# Changing an antibody Fv against ribosomal protein L7ae

The target is 50S ribosomal protein L7ae from an Erysipelotrichaceae bacterium.

Target sequence: MNSSSLQFLGLVKKAGAVVYGDALMESIRNKKVYVVLLSDRASERTKKQIKDKCTFYQIRLFEDVPGEVFTDFSGKTVAAFGIDNQKMASKIVRDEKR

Starting Fv, with heavy (HC) and light (LC) chains each numbered sequentially: VH: EVQLVESGGGLVQPGGSLRLSCATSGYTVSTYLNHWMRQAPGKGLEWVAGIMSSLGLTSYADSVKGRFTISVDKSKNTLYLQMNSLRAEDTAVYYCARQQSKKKGISLRIIDVWGQGTLVTVSS VL: DIQMTQSPSSLSASVGDRVTITCRASQDILFYLNWYQQKPGKAPKLLIYYTDDLQSGVPSRFSGSGSGTDYTLTISSLQPEDFATYYCQQSFDKRLTFGAGTKVEIK

The two are predicted to dock like this:
Amino acid sequence: MNSSSLQFLGLVKKAGAVVYGDALMESIRNKKVYVVLLSDRASERTKKQIKDKCTFYQIRLFEDVPGEVFTDFSGKTVAAFGIDNQKMASKIVRDEKR
Amino acid sequence: EVQLVESGGGLVQPGGSLRLSCATSGYTVSTYLNHWMRQAPGKGLEWVAGIMSSLGLTSYADSVKGRFTISVDKSKNTLYLQMNSLRAEDTAVYYCARQQSKKKGISLRIIDVWGQGTLVTVSS
Amino acid sequence: DIQMTQSPSSLSASVGDRVTITCRASQDILFYLNWYQQKPGKAPKLLIYYTDDLQSGVPSRFSGSGSGTDYTLTISSLQPEDFATYYCQQSFDKRLTFGAGTKVEIK
Repeated sequence: MNSSSLQFLGLVKKAGAVVYGDALMESIRNKKVYVVLLSDRASERTKKQIKDKCTFYQIRLFEDVPGEVFTDFSGKTVAAFGIDNQKMASKIVRDEKR
Repeated sequence: EVQLVESGGGLVQPGGSLRLSCATSGYTVSTYLNHWMRQAPGKGLEWVAGIMSSLGLTSYADSVKGRFTISVDKSKNTLYLQMNSLRAEDTAVYYCARQQSKKKGISLRIIDVWGQGTLVTVSS
Repeated sequence: DIQMTQSPSSLSASVGDRVTITCRASQDILFYLNWYQQKPGKAPKLLIYYTDDLQSGVPSRFSGSGSGTDYTLTISSLQPEDFATYYCQQSFDKRLTFGAGTKVEIK
């Protein structure tokens, strides 16, 4: 991901437009998440699980995102999170297209 | 080299059944999203069904739901389409195809490899 | 389902012509648009994925563009081997849909 998109993820997190943990898989299944980000520090099992789900449900996945992005989710570090705001997710996808 | 080869097409009467096979090589079919597409003679392409076998998940076009079943045999690396209650409008060349996410770091939705097709004719 | 409206349904062109084919989706598909070439009796061949990314082995005279609902395939200088039917296809939704096709014929 480019540096401006990584900066924008900070705003997405501050806005609370994220879903993570147990809720993430449910949100992928019912398409209430529009982009998923996967940490480069996630286990291979977790990477495969997230990748396969996003593939089947046709959710945009950014793999190998720098692990520092995944800190400070209610004081915890997560392996992945989703963006549940369509406008913010679309902005990231458009900016990464350039 | 990734290859997909369809077989099992033929002539069948309306209301009949037929099972299509898609022998795959060069990738593990159970870990990719795989599709069946079809093309009626002189017509365009239509998506029929998809399967992500590693998740136990399938999807179908409305026109075939309840009549067709997509499946995978992991030990044979083979994709199947069981077609029941066949209708004249099911007459088509049937293709299997692989979806790949392509490009490290981002997931894209690429149908990059297709088989050569097998003809199914539903006629009296 | 997402409707894909492809225009024109057919066209006639000469070798060396610039050819433009358009595809309009019934909703924003956020660049998840692929283009295929199909010759009679053959399987479709992927040309372009994700709007404008060229598949390996596809000549650079093929290019894609677009965003939102409107997408375009361009052949900058038509060659004899390019006479075929071209299809757009969206992969935004798990229910994949194709355009009706554009037949490119020799003038």

All structures and binding effects described here are computer predictions, not laboratory measurements.

## Step 1: HC I106L

This change makes no appreciable difference in silico. HC Ile106, in CDR-H3, rests against target Phe62, and leucine keeps that contact while also reaching target Glu63. The backbone hydrogen bonds from HC Gly105 to target Glu63 and from HC Ser107 to target Leu61 disappear, so the extra packing may offset a poorer backbone fit. The starting design remains the parent.

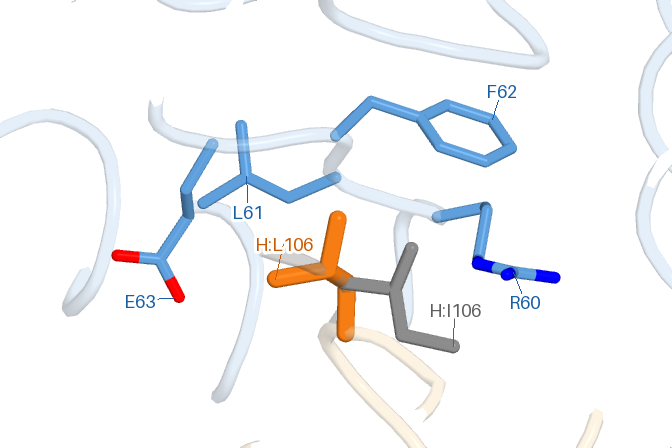
HC I106L near target Arg60, Leu61, Phe62 and Glu63, with the old side chain gray, the new one orange and target residues blue. The close-ups each come from a single predicted structure, whose polar contacts are dashed; the text counts only contacts that most of the models share.

## Step 2: LC F31L

The variant underperforms the parent in silico. LC Phe31, in CDR-L1, lies against Arg94 and Lys97 on a target helix, whereas leucine reaches only Lys97. A broad ring probably covers the long carbon stems of these basic residues better. Elsewhere CDR-H3 adds some packing, but loses the HC Ser107 backbone bond and brings HC Lys102 near the like-charged target Lys51. Phenylalanine stays.

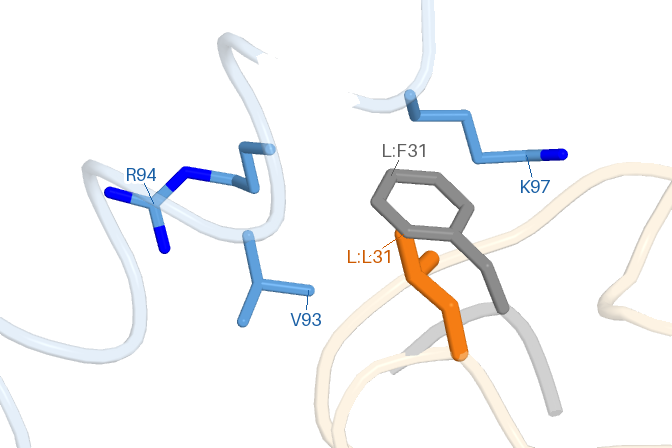
LC F31L beside target Val93, Arg94 and Lys97.

## Step 3: HC L33W

The result is a large predicted loss. HC Leu33, in CDR-H1, nestles against Thr55 and Phe56 on another target helix. With tryptophan, no reliable binding arrangement emerges, so its contacts are unknown. The bulky indole may simply not fit, and leucine is retained.

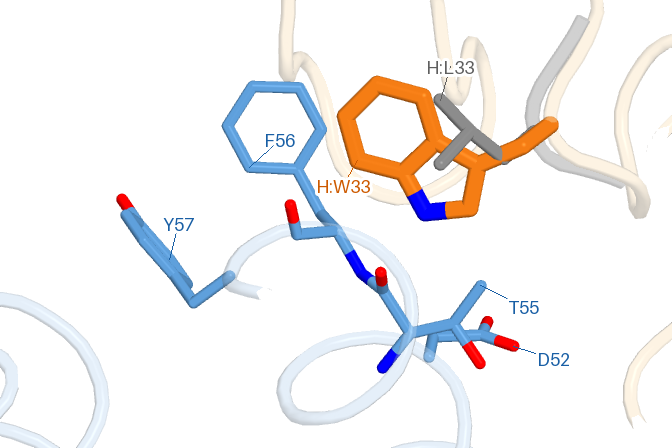
HC L33W overlaid on the parent's pose, with target Asp52, Thr55, Phe56 and Tyr57.

## Step 4: HC S107N

Asparagine outperforms serine in silico. HC Ser107, in CDR-H3, touches target Leu61 and pairs with it backbone to backbone. Asparagine preserves this, adds hydrogen bonds to the backbone of target Ile59 and Leu61, and contacts target Arg60. Its amide can both donate and accept hydrogen bonds, which plausibly suits the exposed backbone of this loop.

Farther away, LC Lys94 meets target Gln58, while LC Asp28 loses its salt bridge to target Arg94. This variant becomes the parent.

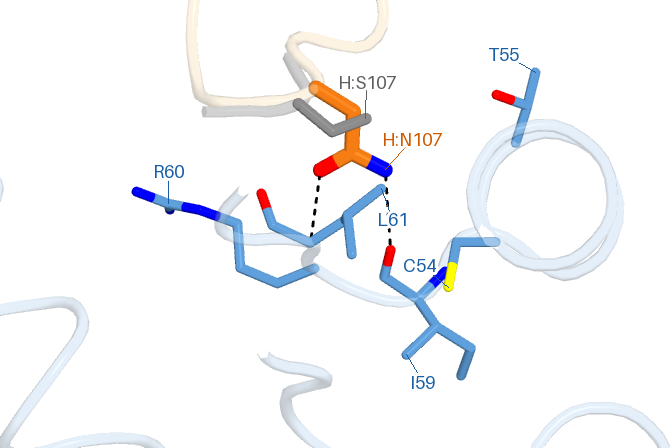
HC S107N with target Cys54, Thr55, Ile59, Arg60 and Leu61.

## Step 5: HC L57W + LC F92Y

Together these changes underperform by a wide margin in silico. In the parent, HC Leu57 of CDR-H2 sits against target Phe56 and Tyr57, and LC Phe92 of CDR-L3 only grazes target Gln58. The variant cannot be placed on the target with confidence. Crowding by tryptophan is a reasonable suspicion, but neither change is tested alone, and both are dropped.

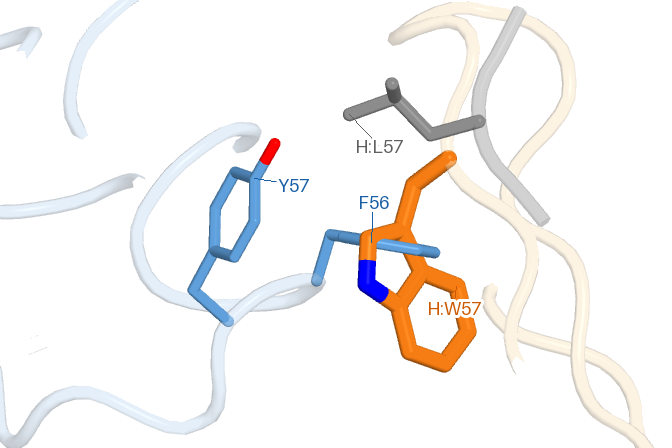
HC L57W overlaid on the parent's pose, beside target Phe56 and Tyr57.

## Step 6: HC L33S + HC L57D

A large predicted loss follows. Both leucines cover the target helix around Phe56. HC Ser33 makes no consistent contact, and HC Asp57 merely brushes target Phe56 and Tyr57. The Fv shifts, losing the hydrogen bonds from HC Gln99 to target Gln58 and HC Gly105 to target Glu63, along with the HC Ile106 contact on target Phe62. Small polar or charged groups seem poor partners for this aromatic patch, though their separate effects are unknown. The parent is kept.

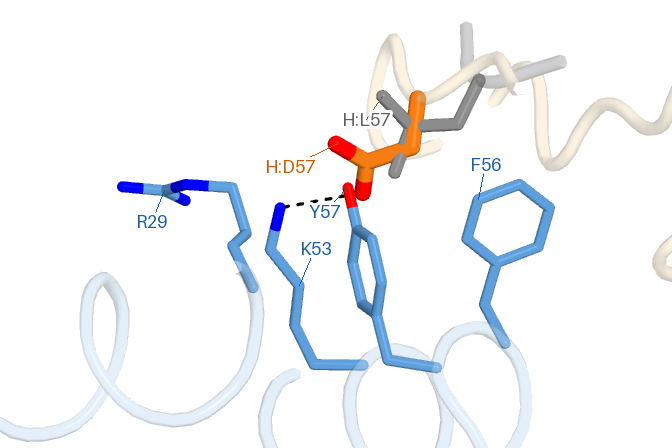
HC L57D with target Arg29, Lys53, Phe56 and Tyr57.

## Step 7: HC T58I + LC D93Y

This pair also brings a large predicted loss. HC Thr58, in CDR-H2, has only marginal contact with target Phe56, while LC Asp93, in CDR-L3, forms a salt bridge with target Lys31. Tyrosine cannot supply that charge, but the variant has no dependable pose from which to read a cause. Neither change is carried forward.

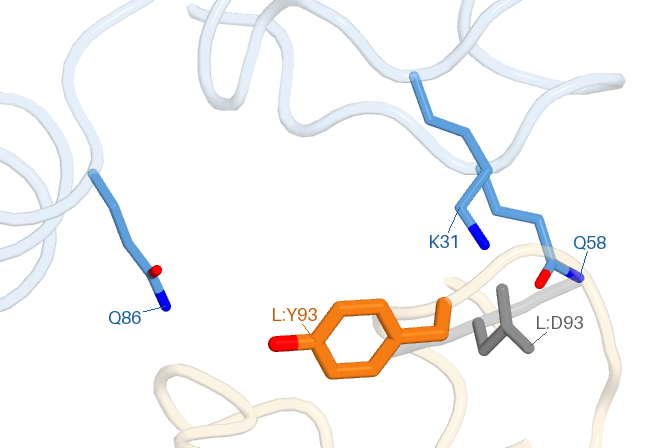
LC D93Y with target Lys31, Gln58 and Gln86.

## Step 8: LC S91N + LC F92L

The parent outperforms this variant in silico. Both CDR-L3 positions skim target Gln58 before and after, and LC Leu92 also grazes target Lys31. Packing against target Arg60 is gained by LC Tyr32 and lost by HC Ile106. These small differences do not clearly explain the result, and the pair is set aside.

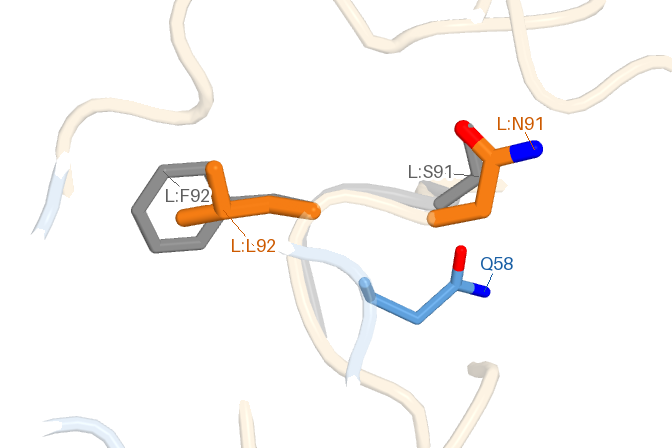
LC S91N + LC F92L near target Gln58.

## Step 9: LC Y32F

Removing this hydroxyl gives a predicted loss. LC Tyr32, in CDR-L1, hydrogen-bonds to target Arg60. Phenylalanine still lies against the arginine but cannot make that bond. With no other contact differences apparent, the hydrogen bond is the likely reason to prefer tyrosine, which stays.

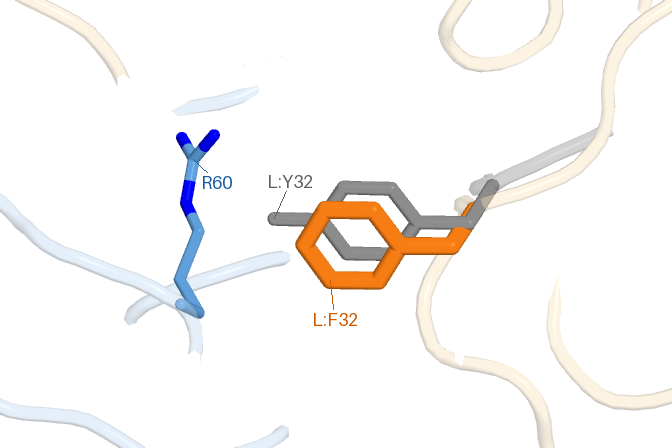
LC Y32F beside target Arg60.

## Step 10: LC F31Y + LC K94Y

The double change underperforms heavily in silico. LC Tyr31 keeps phenylalanine's contacts with target Arg94 and Lys97 and adds Val93. In CDR-L3, LC Tyr94 extends lysine's contact with target Gln58 to Lys31 and Tyr57.

However, HC Gly105 loses its backbone bond to target Glu63, and HC Ile106 leaves target Arg60 and Phe62. Extra light-chain contact may come at the expense of CDR-H3, a reminder to inspect the whole interface. Both changes are discarded.

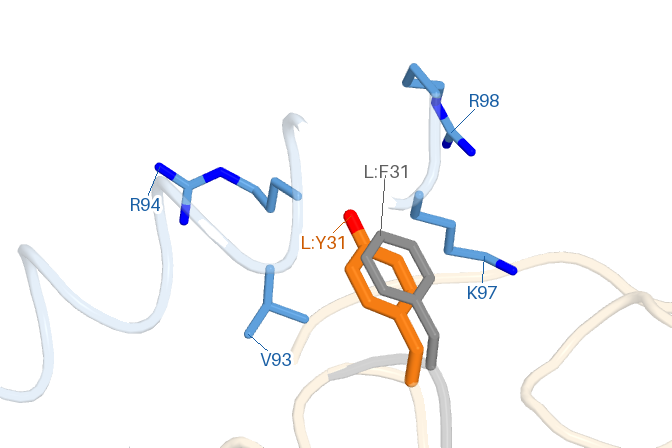
LC F31Y with target Val93, Arg94, Lys97 and Arg98.

## Step 11: HC L55F

Phenylalanine here causes a large predicted loss. HC Leu55, in CDR-H2, contacts target Asp52 and Lys53. The ring keeps these and reaches target Gln49, and the salt bridge between LC Asp28 and target Arg94 returns. Yet nearby HC Leu57 loses target Tyr57. The larger side chain may disturb how CDR-H2 sits, although the contacts hardly account for so steep a drop. Leucine remains.

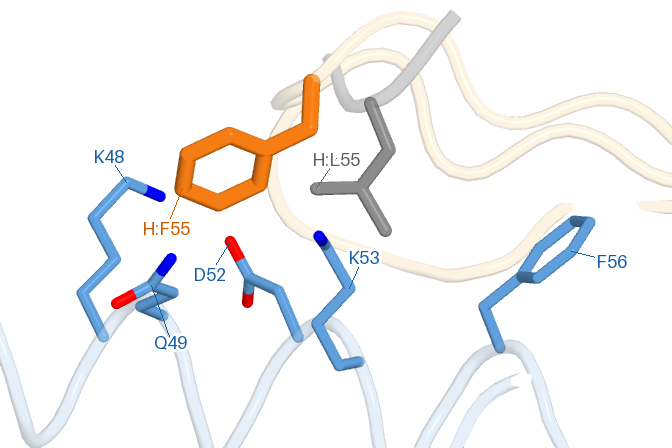
HC L55F among target Lys48, Gln49, Asp52, Lys53 and Phe56.

## Step 12: HC M52L + LC L30N

The predicted loss is again large. HC Met52, in CDR-H2, lies along target Asp52 and Phe56, and LC Leu30, in CDR-L1, touches target Ser90. No trustworthy pose is found for the variant. Branched leucine might fit less well than flexible methionine, or polar asparagine might weaken the light-chain contact. The parent stands.

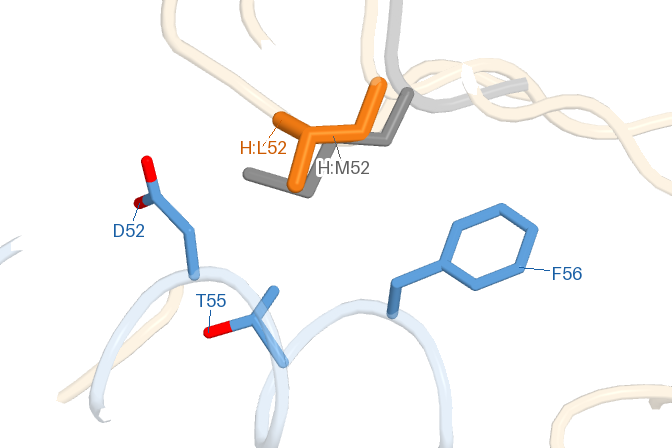
HC M52L with target Asp52, Thr55 and Phe56.

## Step 13: LC D93G + LC K94L

These changes deliver a predicted gain. LC Gly93 gives up aspartate's salt bridge to target Lys31 and only brushes target Gln58. LC Leu94 trades lysine's contact with Gln58 for one with target Phe56, and LC Asp28 regains its salt bridge to target Arg94.

Leucine plausibly extends the nonpolar cover around Phe56, while glycine may let CDR-L3 adjust, but the credit belongs to the pair. Since the Lys31 salt bridge proves dispensable here, its removal need not explain step 7. This variant is the new parent.

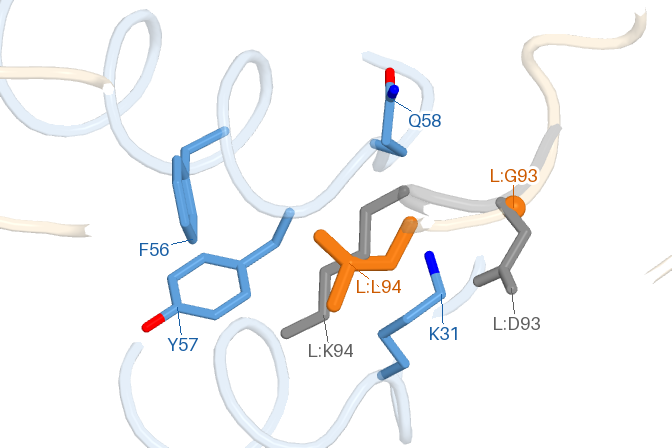
LC D93G + LC K94L with target Lys31, Phe56, Tyr57 and Gln58.

## Step 14: HC T58E + LC Y32F

The variant falls far below the parent in silico. HC Glu58, like threonine, scarcely reaches target Phe56. LC Phe32 again replaces the hydrogen bond to target Arg60 with packing alone. The drop exceeds that in step 9, which could reflect the added charge or the different parent. Neither change is kept.

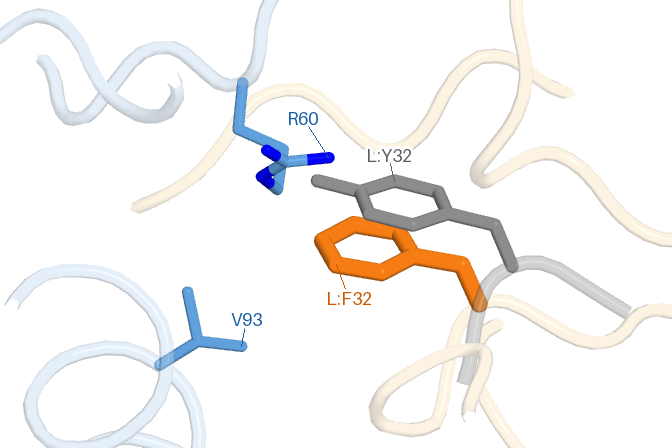
LC Y32F with target Arg60 and Val93.

## Step 15: HC R109K + LC T51S

These conservative changes yield a predicted loss. HC Arg109, in CDR-H3, lies against target Gln58 and hydrogen-bonds to both its backbone and side chain. Lysine keeps the packing and backbone bond but loses the side-chain bond. LC position 51, in CDR-L2, only grazes target Lys97 either way. Losing arginine's wider hydrogen-bonding reach is the likelier cause, though it is not isolated. The parent carries on.

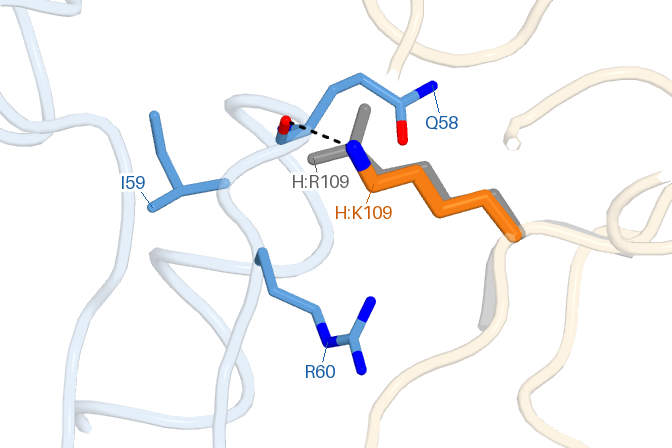
HC R109K beside target Gln58, Ile59 and Arg60.

## Step 16: HC L33G + HC S59T

This combination underperforms in silico. HC Gly33 has no side chain to cover target Thr55 and Phe56, although HC Thr59, in CDR-H2, meets Phe56 more fully than serine does. New polar contacts appear, including a salt bridge from HC Lys102 to target Glu63. However, HC Met52 leaves target Asp52, HC Leu57 leaves target Tyr57, and HC Gly105 loses its backbone bond. The additions apparently cannot repay the looser fit on the helix, and both changes are dropped.

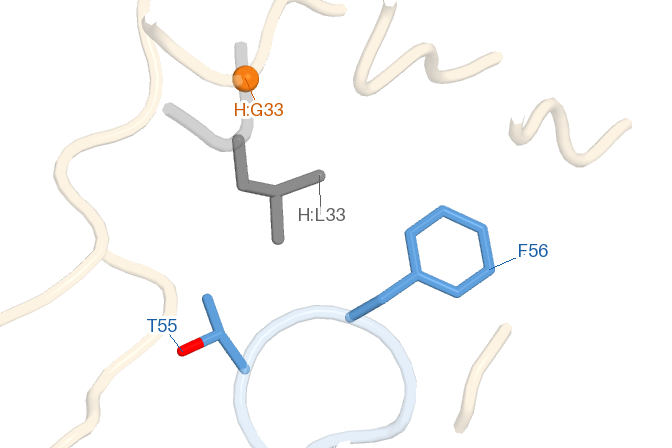
HC L33G next to target Thr55 and Phe56.

## Step 17: LC F31L

On the current parent, this change produces a large predicted loss. LC Phe31 now spans target Val93, Arg94 and Lys97, while leucine again touches only Lys97. LC Asp28 also loses its salt bridge to target Arg94. A new salt bridge from LC Asp53 to target Lys97 and a backbone hydrogen bond from LC Phe92 to target Lys31 do not compensate. The ring may matter more now that it covers more of the helix, and it is retained.

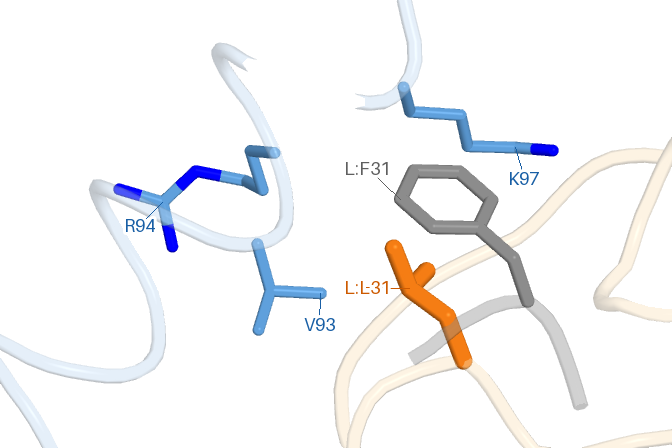
LC F31L against target Val93, Arg94 and Lys97.

## The resulting design

The best design is the step 13 variant, carrying HC S107N + LC D93G + LC K94L. It far outperforms the starting Fv in silico, and its interface is predicted with confidence.

Final sequences: VH: EVQLVESGGGLVQPGGSLRLSCATSGYTVSTYLNHWMRQAPGKGLEWVAGIMSSLGLTSYADSVKGRFTISVDKSKNTLYLQMNSLRAEDTAVYYCARQQSKKKGINLRIIDVWGQGTLVTVSS VL: DIQMTQSPSSLSASVGDRVTITCRASQDILFYLNWYQQKPGKAPKLLIYYTDDLQSGVPSRFSGSGSGTDYTLTISSLQPEDFATYYCQQSFGLRLTFGAGTKVEIK

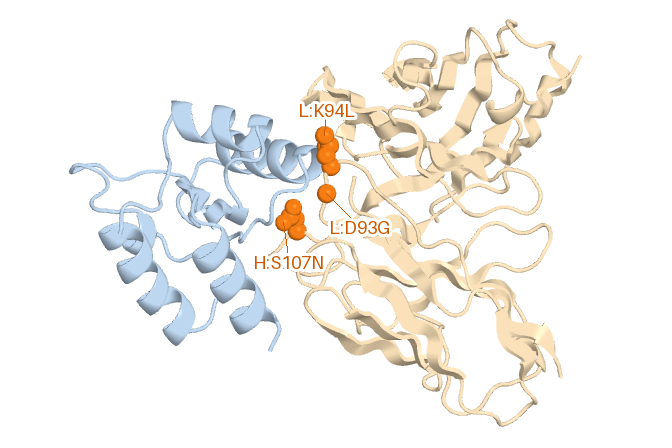
The final complex, with the target pale blue, the Fv pale orange and side chains that differ from the start as orange spheres.

## What the predictions favor for this target

On the target helix from Asp52 to Tyr57, the predictions favor medium-sized nonpolar side chains: HC Leu33, Met52, Leu55 and Leu57, joined by LC Leu94 in combination with Gly93. Target Phe56 is the center of this patch. Added bulk at HC 33 or 55 is strongly disfavored, and variants that shrink HC 33 or replace HC 57 also underperform, though always alongside another change.

Along the target loop from Gln58 to Glu63, they favor well-placed hydrogen bonds. HC Asn107 engages the backbone, HC Arg109 holds Gln58, and LC Tyr32 and Tyr50 bond to Arg60. HC 106 accepts either isoleucine or leucine against Phe62.

On the target helix bearing Arg94 and Lys97, they favor the ring of LC Phe31 over leucine, with LC Asp28 and Asp52 supplying complementary charge. Overall, the predictions argue against removing the LC Tyr32 hydroxyl, losing that ring, or adding bulk that wins local contacts while loosening others.